# Side-chain swaps in a minibinder for a YchJ-like NTF2-like domain

The surface this binder covers is mostly β-strand, bordered by loops and a short stretch of helix. It mixes methionines and aromatic rings with several acidic side chains. The target is a YchJ-like middle NTF2-like domain-containing protein from Alteromonadaceae, and the binder is a helical miniprotein of 92 residues.

Target sequence: MNCYCCSNKPYSECCEPKHKALVVSESAEALMRSRYSAYCTGDWRYILNTYAKAQRETLTEDALRESAAGTKWLYLAIVTQSNSSSPQPGLQAQVEFKAFYALKHKLYLMHETSDFVVEDNEWRYTTGVMHPDTDIVKVGRNDACFCHSGKKFKQCCLKRI

Starting binder sequence: SREARRLRRLRRELERRAAEVEREMEALRGQPLGEEVLRRFARRLSAMIKALMFNLELEGPLRRRVFRLIRRAVRRLAEYYRRHGHHHHFHQ

Modelled complex:
């Protein structure tokens, strides 16, 4: 099956090895994609363990589960990233992404530039800055779907809302 | 209902946090601020947007207020980066 993170790779060759702790993320983008996939599958332990230590100390699996309740992630697009470096002490990275999600039958865009640091030779997420176009989104039924499937919205992602 | 009570508590808490950040930013108006301080404001405000996004009853005035504060913090960050020769990561 294709990976939840919209990389167009099989899940078994993309995010699954990170979720199973078989490999570490090779870049901040890879970590971001694996965290997105974990939100799709409800793997709150993975979400918690991939936060930087300071942020992790203020969170619980239950709080993460509650905050994400009812959210259905539809599509992820990476806009840009500051670097694709492997984790080395002292490095930082930024990844800008757009994620489309449904909640209570409405379509939303989350647009964030996320910050990453290296801890214990692994990329970790800290937090990020939301862009102002983060809001409810309206897509015409006959518009090309935002997921780039080549289908109209009504025959594609609208079915998942 | 339990959900309605939860959302009211969340809204009140987010309103309190936004007012706190706004007061802190205003108290530092006109002062040269370092990158760390500006990033901290932007991060605190963005966490509030995330909380609102995952809780459907995003109140228009609160959301607009928080994004106004984010824009202020981001503009000061961009100015900081330009003054110190840093490149903004947003591509044009």
């Amino acid at each position: 099956m294709n990976c939840y993170c919209c990389s167009n790779k099989p899940y078994s060759e993309c995010c699954e090895p990170k979720h199973k702790a078989l490999v570490v993320s090779e870049s901040a983008e890879a970590l971001m994609r694996s965290r997105y996939s974990a939100y799709c599958t409800g793997d709150w332990r993975y979400i918690l363990n991939t936060y930087a230590k300071a942020q992790r100390e203020t969170l619980t699996e239950d709080a993460l589960r509650e905050s994400a309740a009812g959210t259905k992630w539809l599509y992820l697009a990476i806009v840009t990233q500051s670097n694709s470096s492997s984790p080395q002490p002292g490095l930082q990275a930024q990844v800008e992404f757009k994620a489309f999600y449904a909640l209570k039958h409405k379509l939303y865009l989350m647009h964030e530039t996320s910050d990453f640091v290296v801890e214990d030779n692994e990329w970790r997420y800290t937090t990020g800055v939301m862009h102002p176009d983060t809001d409810i989104v309206k897509v015409g039924r006959n518009d090309a779907c935002f997921c780039h499937s080549g289908k109209k919205f009504k025959q594609c992602c609208l079915k998942r809302i | 209902s339990r959900e309605a009570r939860r959302l009211r508590r969340l809204r009140r808490e987010l309103e309190r946090r936004a007012a706190e950040v706004e007061r802190e930013m205003e108290a530092l108006r006109g002062q040269p601020l370092g990158e760390e301080v500006l990033r901290r404001f932007a991060r605190r405000l963005s966490a509030m947007i995330k909380a609102l996004m995952f809780n459907l009853e995003l109140e228009g005035p609160l959301r607009r207020r928080v994004f106004r504060l984010i824009r202020r913090a981001v503009r000061r960050l961009a100015e900081y980066y330009r003054r110190h020769g840093h490149h903004h990561h947003f591509h044009q």

The binder's second helix lies across the strands, reaching from target D115 past V129 and M130 to W73 and Y101. Its third helix meets the target loop carrying P132, T134 and D135. Every structure and effect described here is a prediction, and none rests on a binding measurement.

Each trial makes one or more swaps in the working design, meaning the best binder so far, and is judged against it.

## Trial 1: R71P

Binder R71, in the third helix, rests against target P132. With proline here, predicted binding is reduced, and the starting binder remains the working design. The model cannot place the variant reliably, so its contacts are unknown. Proline lacks the backbone NH that a helix uses for hydrogen bonding, and it probably distorts this one.

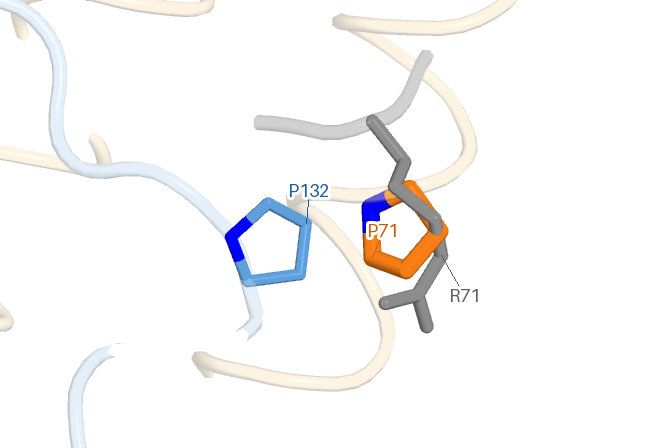
Binder swap R71P, with the old side chain in gray, the new one in orange and target P132 in blue. In every panel, a dashed line is a polar contact in that particular model; the discussion ignores those that don't recur across predictions.

## Trial 2: M53W

Binder M53, in the second helix, nestles among target Y101, M110 and T134, and its backbone hydrogen-bonds to Y101. The tryptophan variant is predicted to bind worse and is set aside. No dependable bound structure emerges. A large, rigid indole may fit poorly where a flexible methionine can bend around its neighbors.

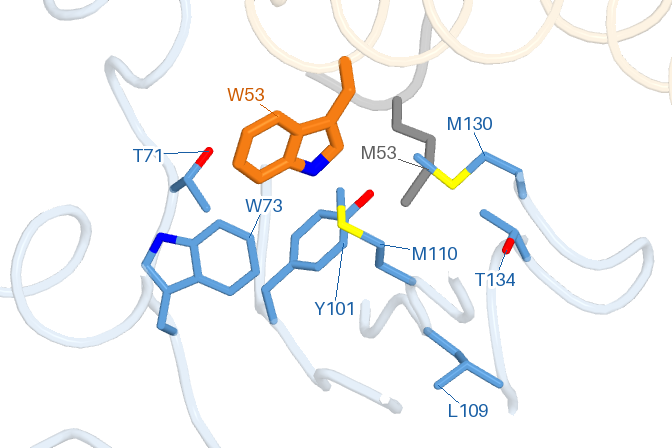
Binder swap M53W among target W73, Y101, M110, M130 and T134.

## Trial 3: K50H+H89S

Binder K50, in the second helix, forms a salt bridge with target E112, hydrogen-bonds to Y125 and lies against M130. Binder H89, in the tail, touches target S82 and hydrogen-bonds to Q94.

The double variant is less likely to bind, by the model, and is dropped. Its position on the target is uncertain. The shorter side chains may miss their former partners, but the effect cannot be assigned to either swap.

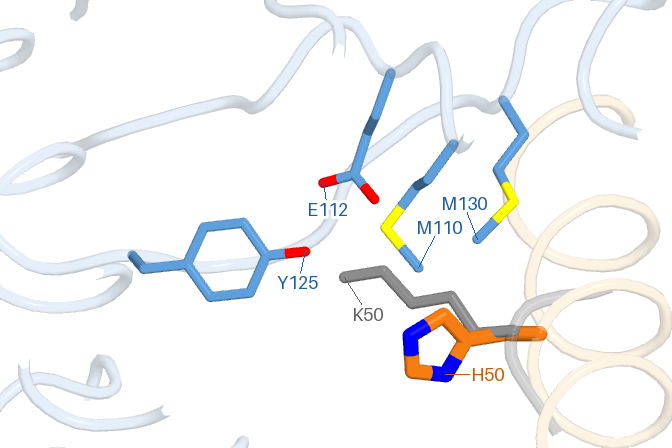
Binder swap K50H beside target M110, E112, Y125 and M130.

## Trial 4: R43Q

Binder R43, in the second helix, makes a salt bridge with target D115 and leans on T127. Glutamine improves predicted binding, so R43Q enters the working design.

Q43 stays against T127 and hydrogen-bonds to both T127 and D115. A compact amide may suit this spot better than a long, charged arginine. Other contacts also shift: binder F54 trades target S67 for Y101, binder L56 leaves target L103, and binder R63 loses its hydrogen bond to the target T134 backbone. The gain may therefore not be entirely local.

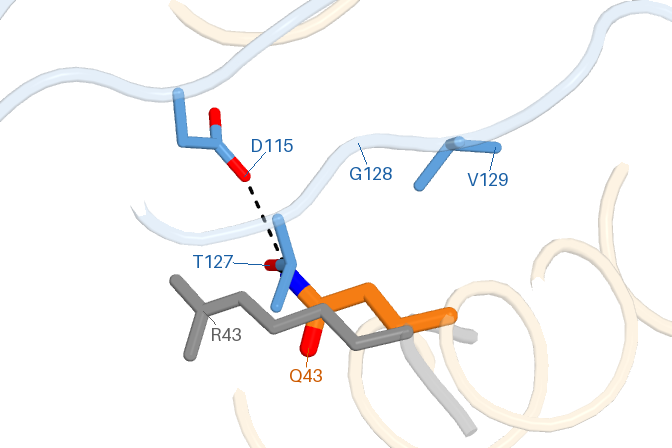
Binder swap R43Q next to target D115, T127, G128 and V129.

## Trial 5: M53E

In the working design, binder M53 now touches target Y101, Y108 and T134. With glutamate, the design is predicted to bind far worse, and methionine stays. The model finds no trustworthy arrangement for the complex. A likely cause is the cost of stripping water from a carboxylate to seat it among aromatic rings, perhaps compounded by repulsion from target D135.

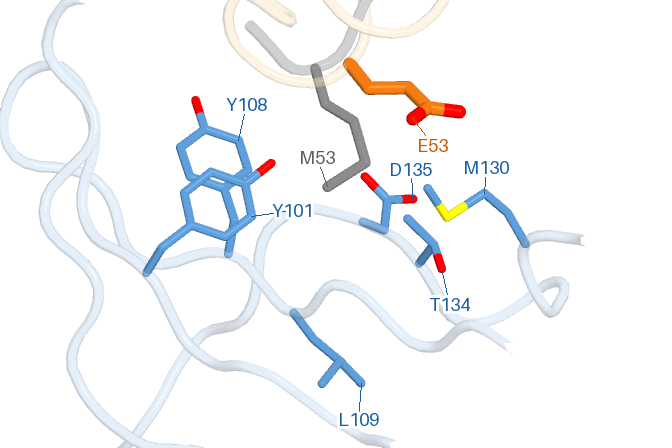
Binder swap M53E with target Y101, Y108, T134 and D135.

## Trial 6: I70N

Binder I70, in the third helix, only grazes target M130. The asparagine variant is more likely to bind, by the model, and becomes the working design.

N70 hydrogen-bonds to the backbone of M130. Meanwhile, binder M53 gains contact with target D135, and binder F67 loses contact with target T134. The benefit plausibly comes from exchanging an underused hydrophobic group for a polar one that pairs with the target's main chain. Even a greasy target residue offers polar backbone atoms.

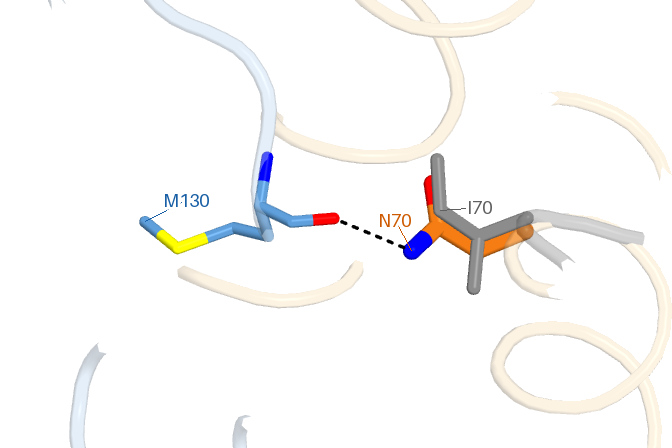
Binder swap I70N beside target M130.

## Trial 7: E3A+Q43E

Binder E3, in the first helix, sits near target E66, which is also negative. Binder Q43 hydrogen-bonds to target D115 and touches T127. After both swaps, predicted binding is essentially unchanged, and neither is kept.

A3 has no lasting contact with the target. E43 touches and hydrogen-bonds to T127 but brings its charge close to D115, and binder H89 slips off target Q94. Removing one repulsion while adding another could balance out, or both swaps could simply matter little.

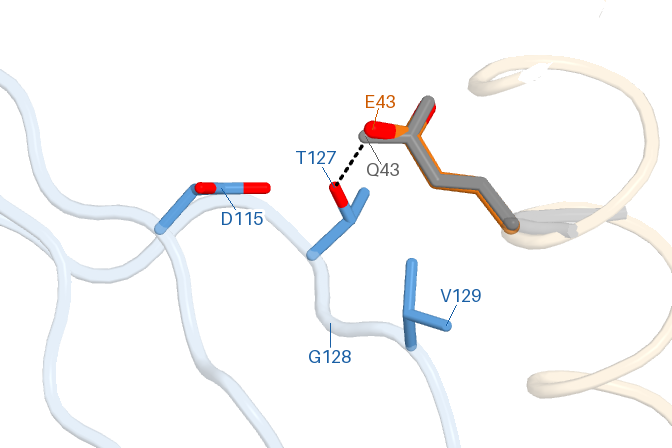
Binder swap Q43E near target D115, T127, G128 and V129.

## Trial 8: S46T+N70M

Binder S46, in the second helix, fits against target V129 and M130. Both it and binder N70 hydrogen-bond to the M130 backbone. Predicted binding is greatly reduced by this pair, which is discarded.

T46 keeps the serine's contacts and adds target G128. M70 loses the hydrogen bond and merely brushes M130, while binder I49 also comes away from M130. The lost bond probably contributes, in line with trial 6, and threonine's extra methyl may disturb a close fit. Their shares cannot be separated.

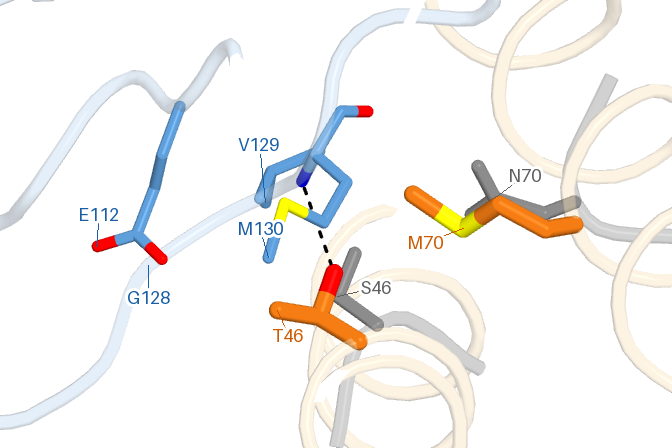
Binder swaps S46T+N70M with target E112, G128, V129 and M130.

## Trial 9: F90H

Binder F90, in the tail, lies on target T113, V129 and H131. The histidine variant is predicted to bind about as well, and F90 is retained. H90 settles elsewhere, touching target S82 and hydrogen-bonding to its backbone. The tail may be mobile enough to exchange one modest interaction for another.

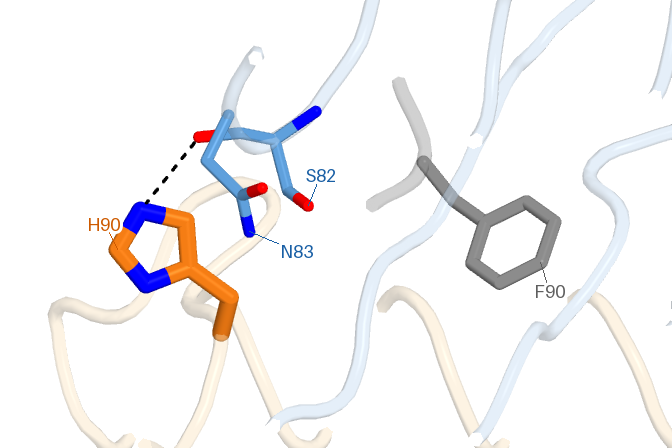
Binder swap F90H near target S82 and N83, with the old binder overlaid on the new pose.

## Trial 10: F54L

Binder F54, late in the second helix, contacts target T71, W73, Y101 and M110. Leucine leaves predicted binding about the same and is not adopted.

L54 reaches only Y101, and binder F67 loses contact with target D135. The thinner contacts do not explain the even result, although it suggests that a smaller hydrophobic side chain is enough here.

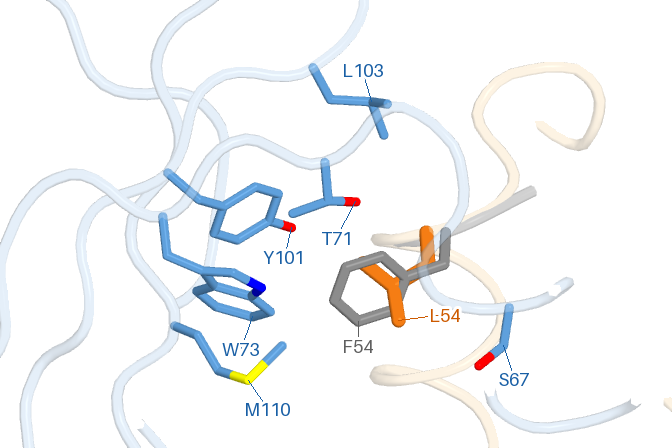
Binder swap F54L facing target T71, W73, Y101 and M110.

## Trial 11: R40D+L56P

Binder R40, in the second helix, has no persistent target partner. Binder L56, in the loop after that helix, touches target L103, K104 and Y108. This variant is predicted to bind better, and both swaps join the working design.

D40 likewise makes no stable contact. P56 touches only L103, while its binder neighbor E57 now rests against target K104. Proline may stiffen the loop in a useful shape, and the charge reversal at position 40 may act indirectly. Neither swap is tested alone, so the credit belongs to the pair.

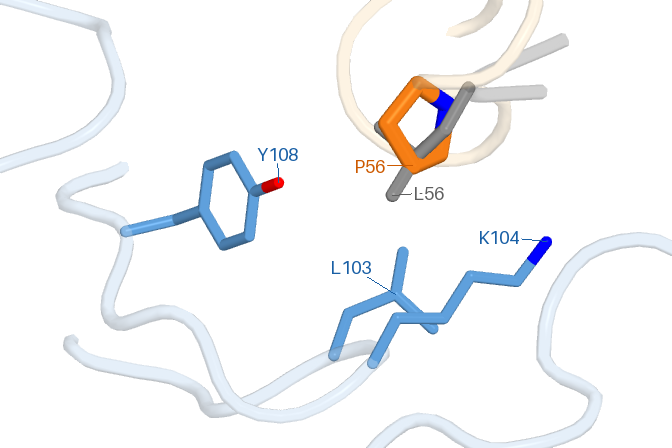
Binder swap L56P alongside target L103, K104 and Y108.

## Trial 12: A42L+F54Y

Binder A42, in the second helix, touches target V129, while binder F54 sits against target W73, Y101 and M110. With both enlarged, the design is less likely to bind, by the model, and the working design stands.

L42 still meets V129. Y54 contacts target S67 and W73 but leaves Y101 and M110, and binder K50 picks up contact with M110. The added hydroxyl may redirect the ring, or leucine may crowd V129; either could account for the decline.

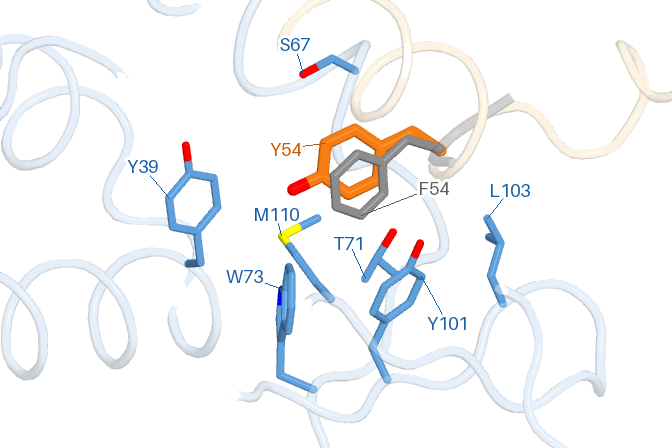
Binder swap F54Y among target S67, W73, Y101 and M110.

## Trial 13: K50N+Q92T

Binder K50 still pairs with target E112, hydrogen-bonds to Y125 and touches M130. Binder Q92, at the tip of the tail, skims target P132. Predicted binding is effectively unchanged, and the swaps are not carried forward.

N50 keeps only the M130 contact, and T92 remains at the fringe of P132. The lysine's polar bonds thus appear dispensable in this setting, perhaps because they barely repay the cost of taking charged groups out of water. This cautions against blaming trial 3 on a lost salt bridge alone.

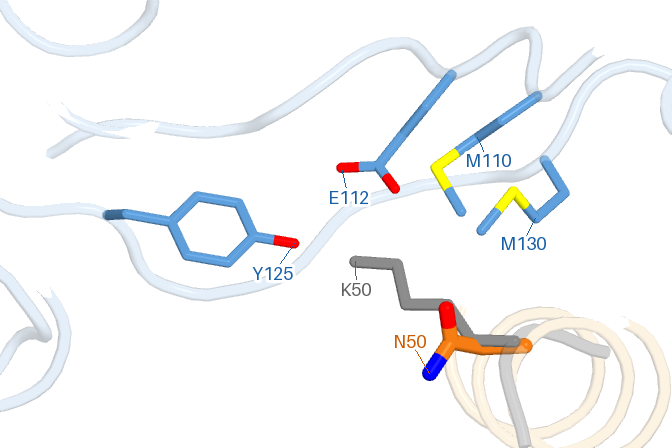
Binder swap K50N with target M110, E112, Y125 and M130.

## Trial 14: M53K

Binder M53 lies against target Y101, Y108, T134 and D135, with its backbone hydrogen-bonded to Y101. The lysine variant is predicted to bind much worse and is rejected.

K53 touches Y101 and target M110, but the other contacts and the backbone bond disappear. Binder P56 gains contact with target K104. Since both glutamate and lysine carry a large predicted penalty, this site probably disfavors charge of either sign, while the tryptophan result suggests that shape matters too.

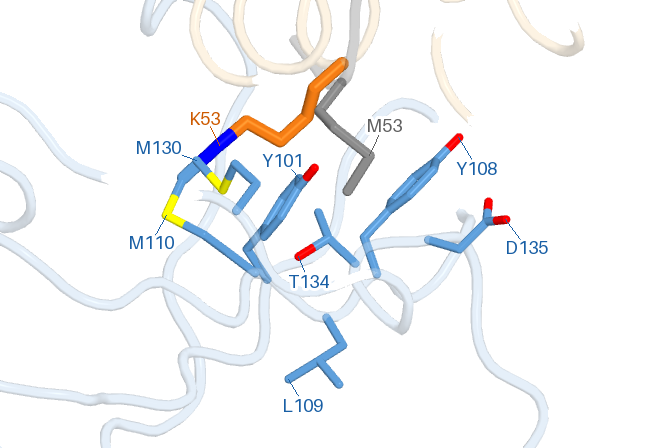
Binder swap M53K amid target Y101, Y108, M110, T134 and D135.

## Trial 15: F54M+F90Y

Binder F54 contacts target W73, Y101 and M110, and binder F90 contacts target T113, V129 and H131. The variant is about as likely to bind, by the model, so both phenylalanines stay.

M54 holds on to W73 and Y101. Y90 keeps T113 and V129, loses H131 and hydrogen-bonds to target Q94. Together with trials 9 and 10, this points to some latitude at both positions.

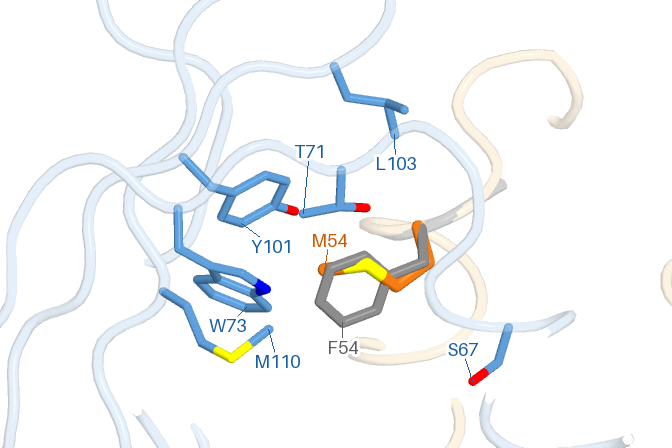
Binder swap F54M near target W73, Y101 and M110.

## Trial 16: R39T

Binder R39, early in the second helix, forms a salt bridge with target D115. With threonine, predicted binding is virtually unchanged, and the working design keeps arginine. T39 finds no regular partner on the target. The bridge probably adds little, as is common for ion pairs at the edge of an interface.

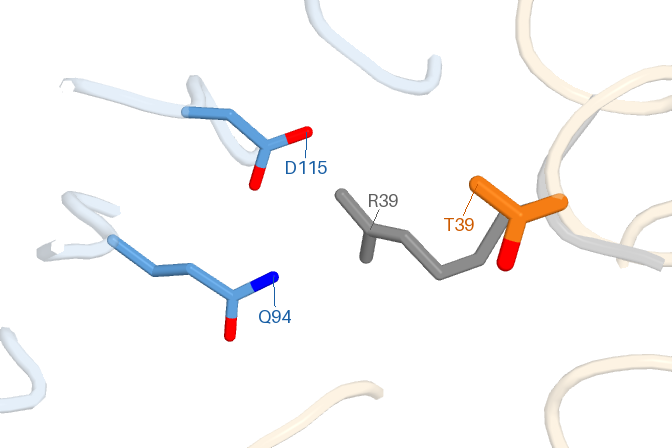
Binder swap R39T with target Q94 and D115.

## The resulting design: R40D+R43Q+L56P+I70N

The best design overall is the working design established in trial 11. It is predicted to bind far better than the start, and its interface is modelled with confidence.

Final binder sequence: SREARRLRRLRRELERRAAEVEREMEALRGQPLGEEVLRDFAQRLSAMIKALMFNPELEGPLRRRVFRLNRRAVRRLAEYYRRHGHHHHFHQ

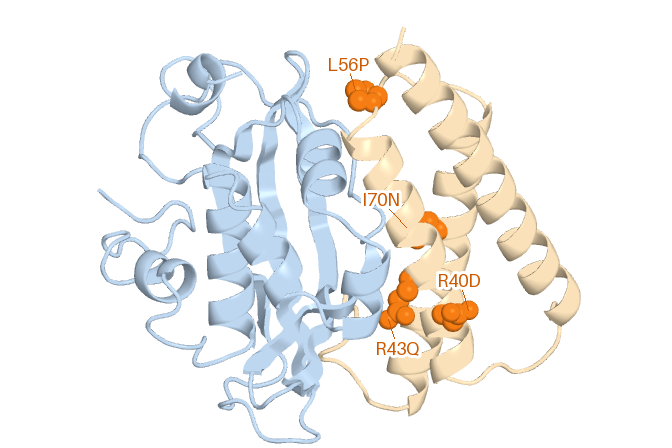
The whole final complex, with the target in pale blue, the binder in pale orange and the side chains of R40D+R43Q+L56P+I70N as orange spheres.

## What this target wants from a binder

The predictions favor a helix laid across target V129 and M130, with small polar side chains reaching the M130 backbone. Binder S46 and, from the adjacent helix, N70 supply those hydrogen bonds, while A42 and I49 provide nonpolar contact. Beside target Y101 and Y108, binder position 53 does best with flexible, uncharged methionine. Position 54 accepts phenylalanine, leucine or methionine.

Near target D115 and T127, the model prefers glutamine to arginine at binder position 43. It also favors loop proline 56 together with aspartate 40. Binder position 90 tolerates different rings, and the salt bridges from binder R39 and K50 appear optional.

The clearest things to avoid, by these predictions, are a charge at position 53 and the pair S46T+N70M. Smaller penalties attend tryptophan at 53, proline within the helix at 71, and the pairs K50H+H89S and A42L+F54Y.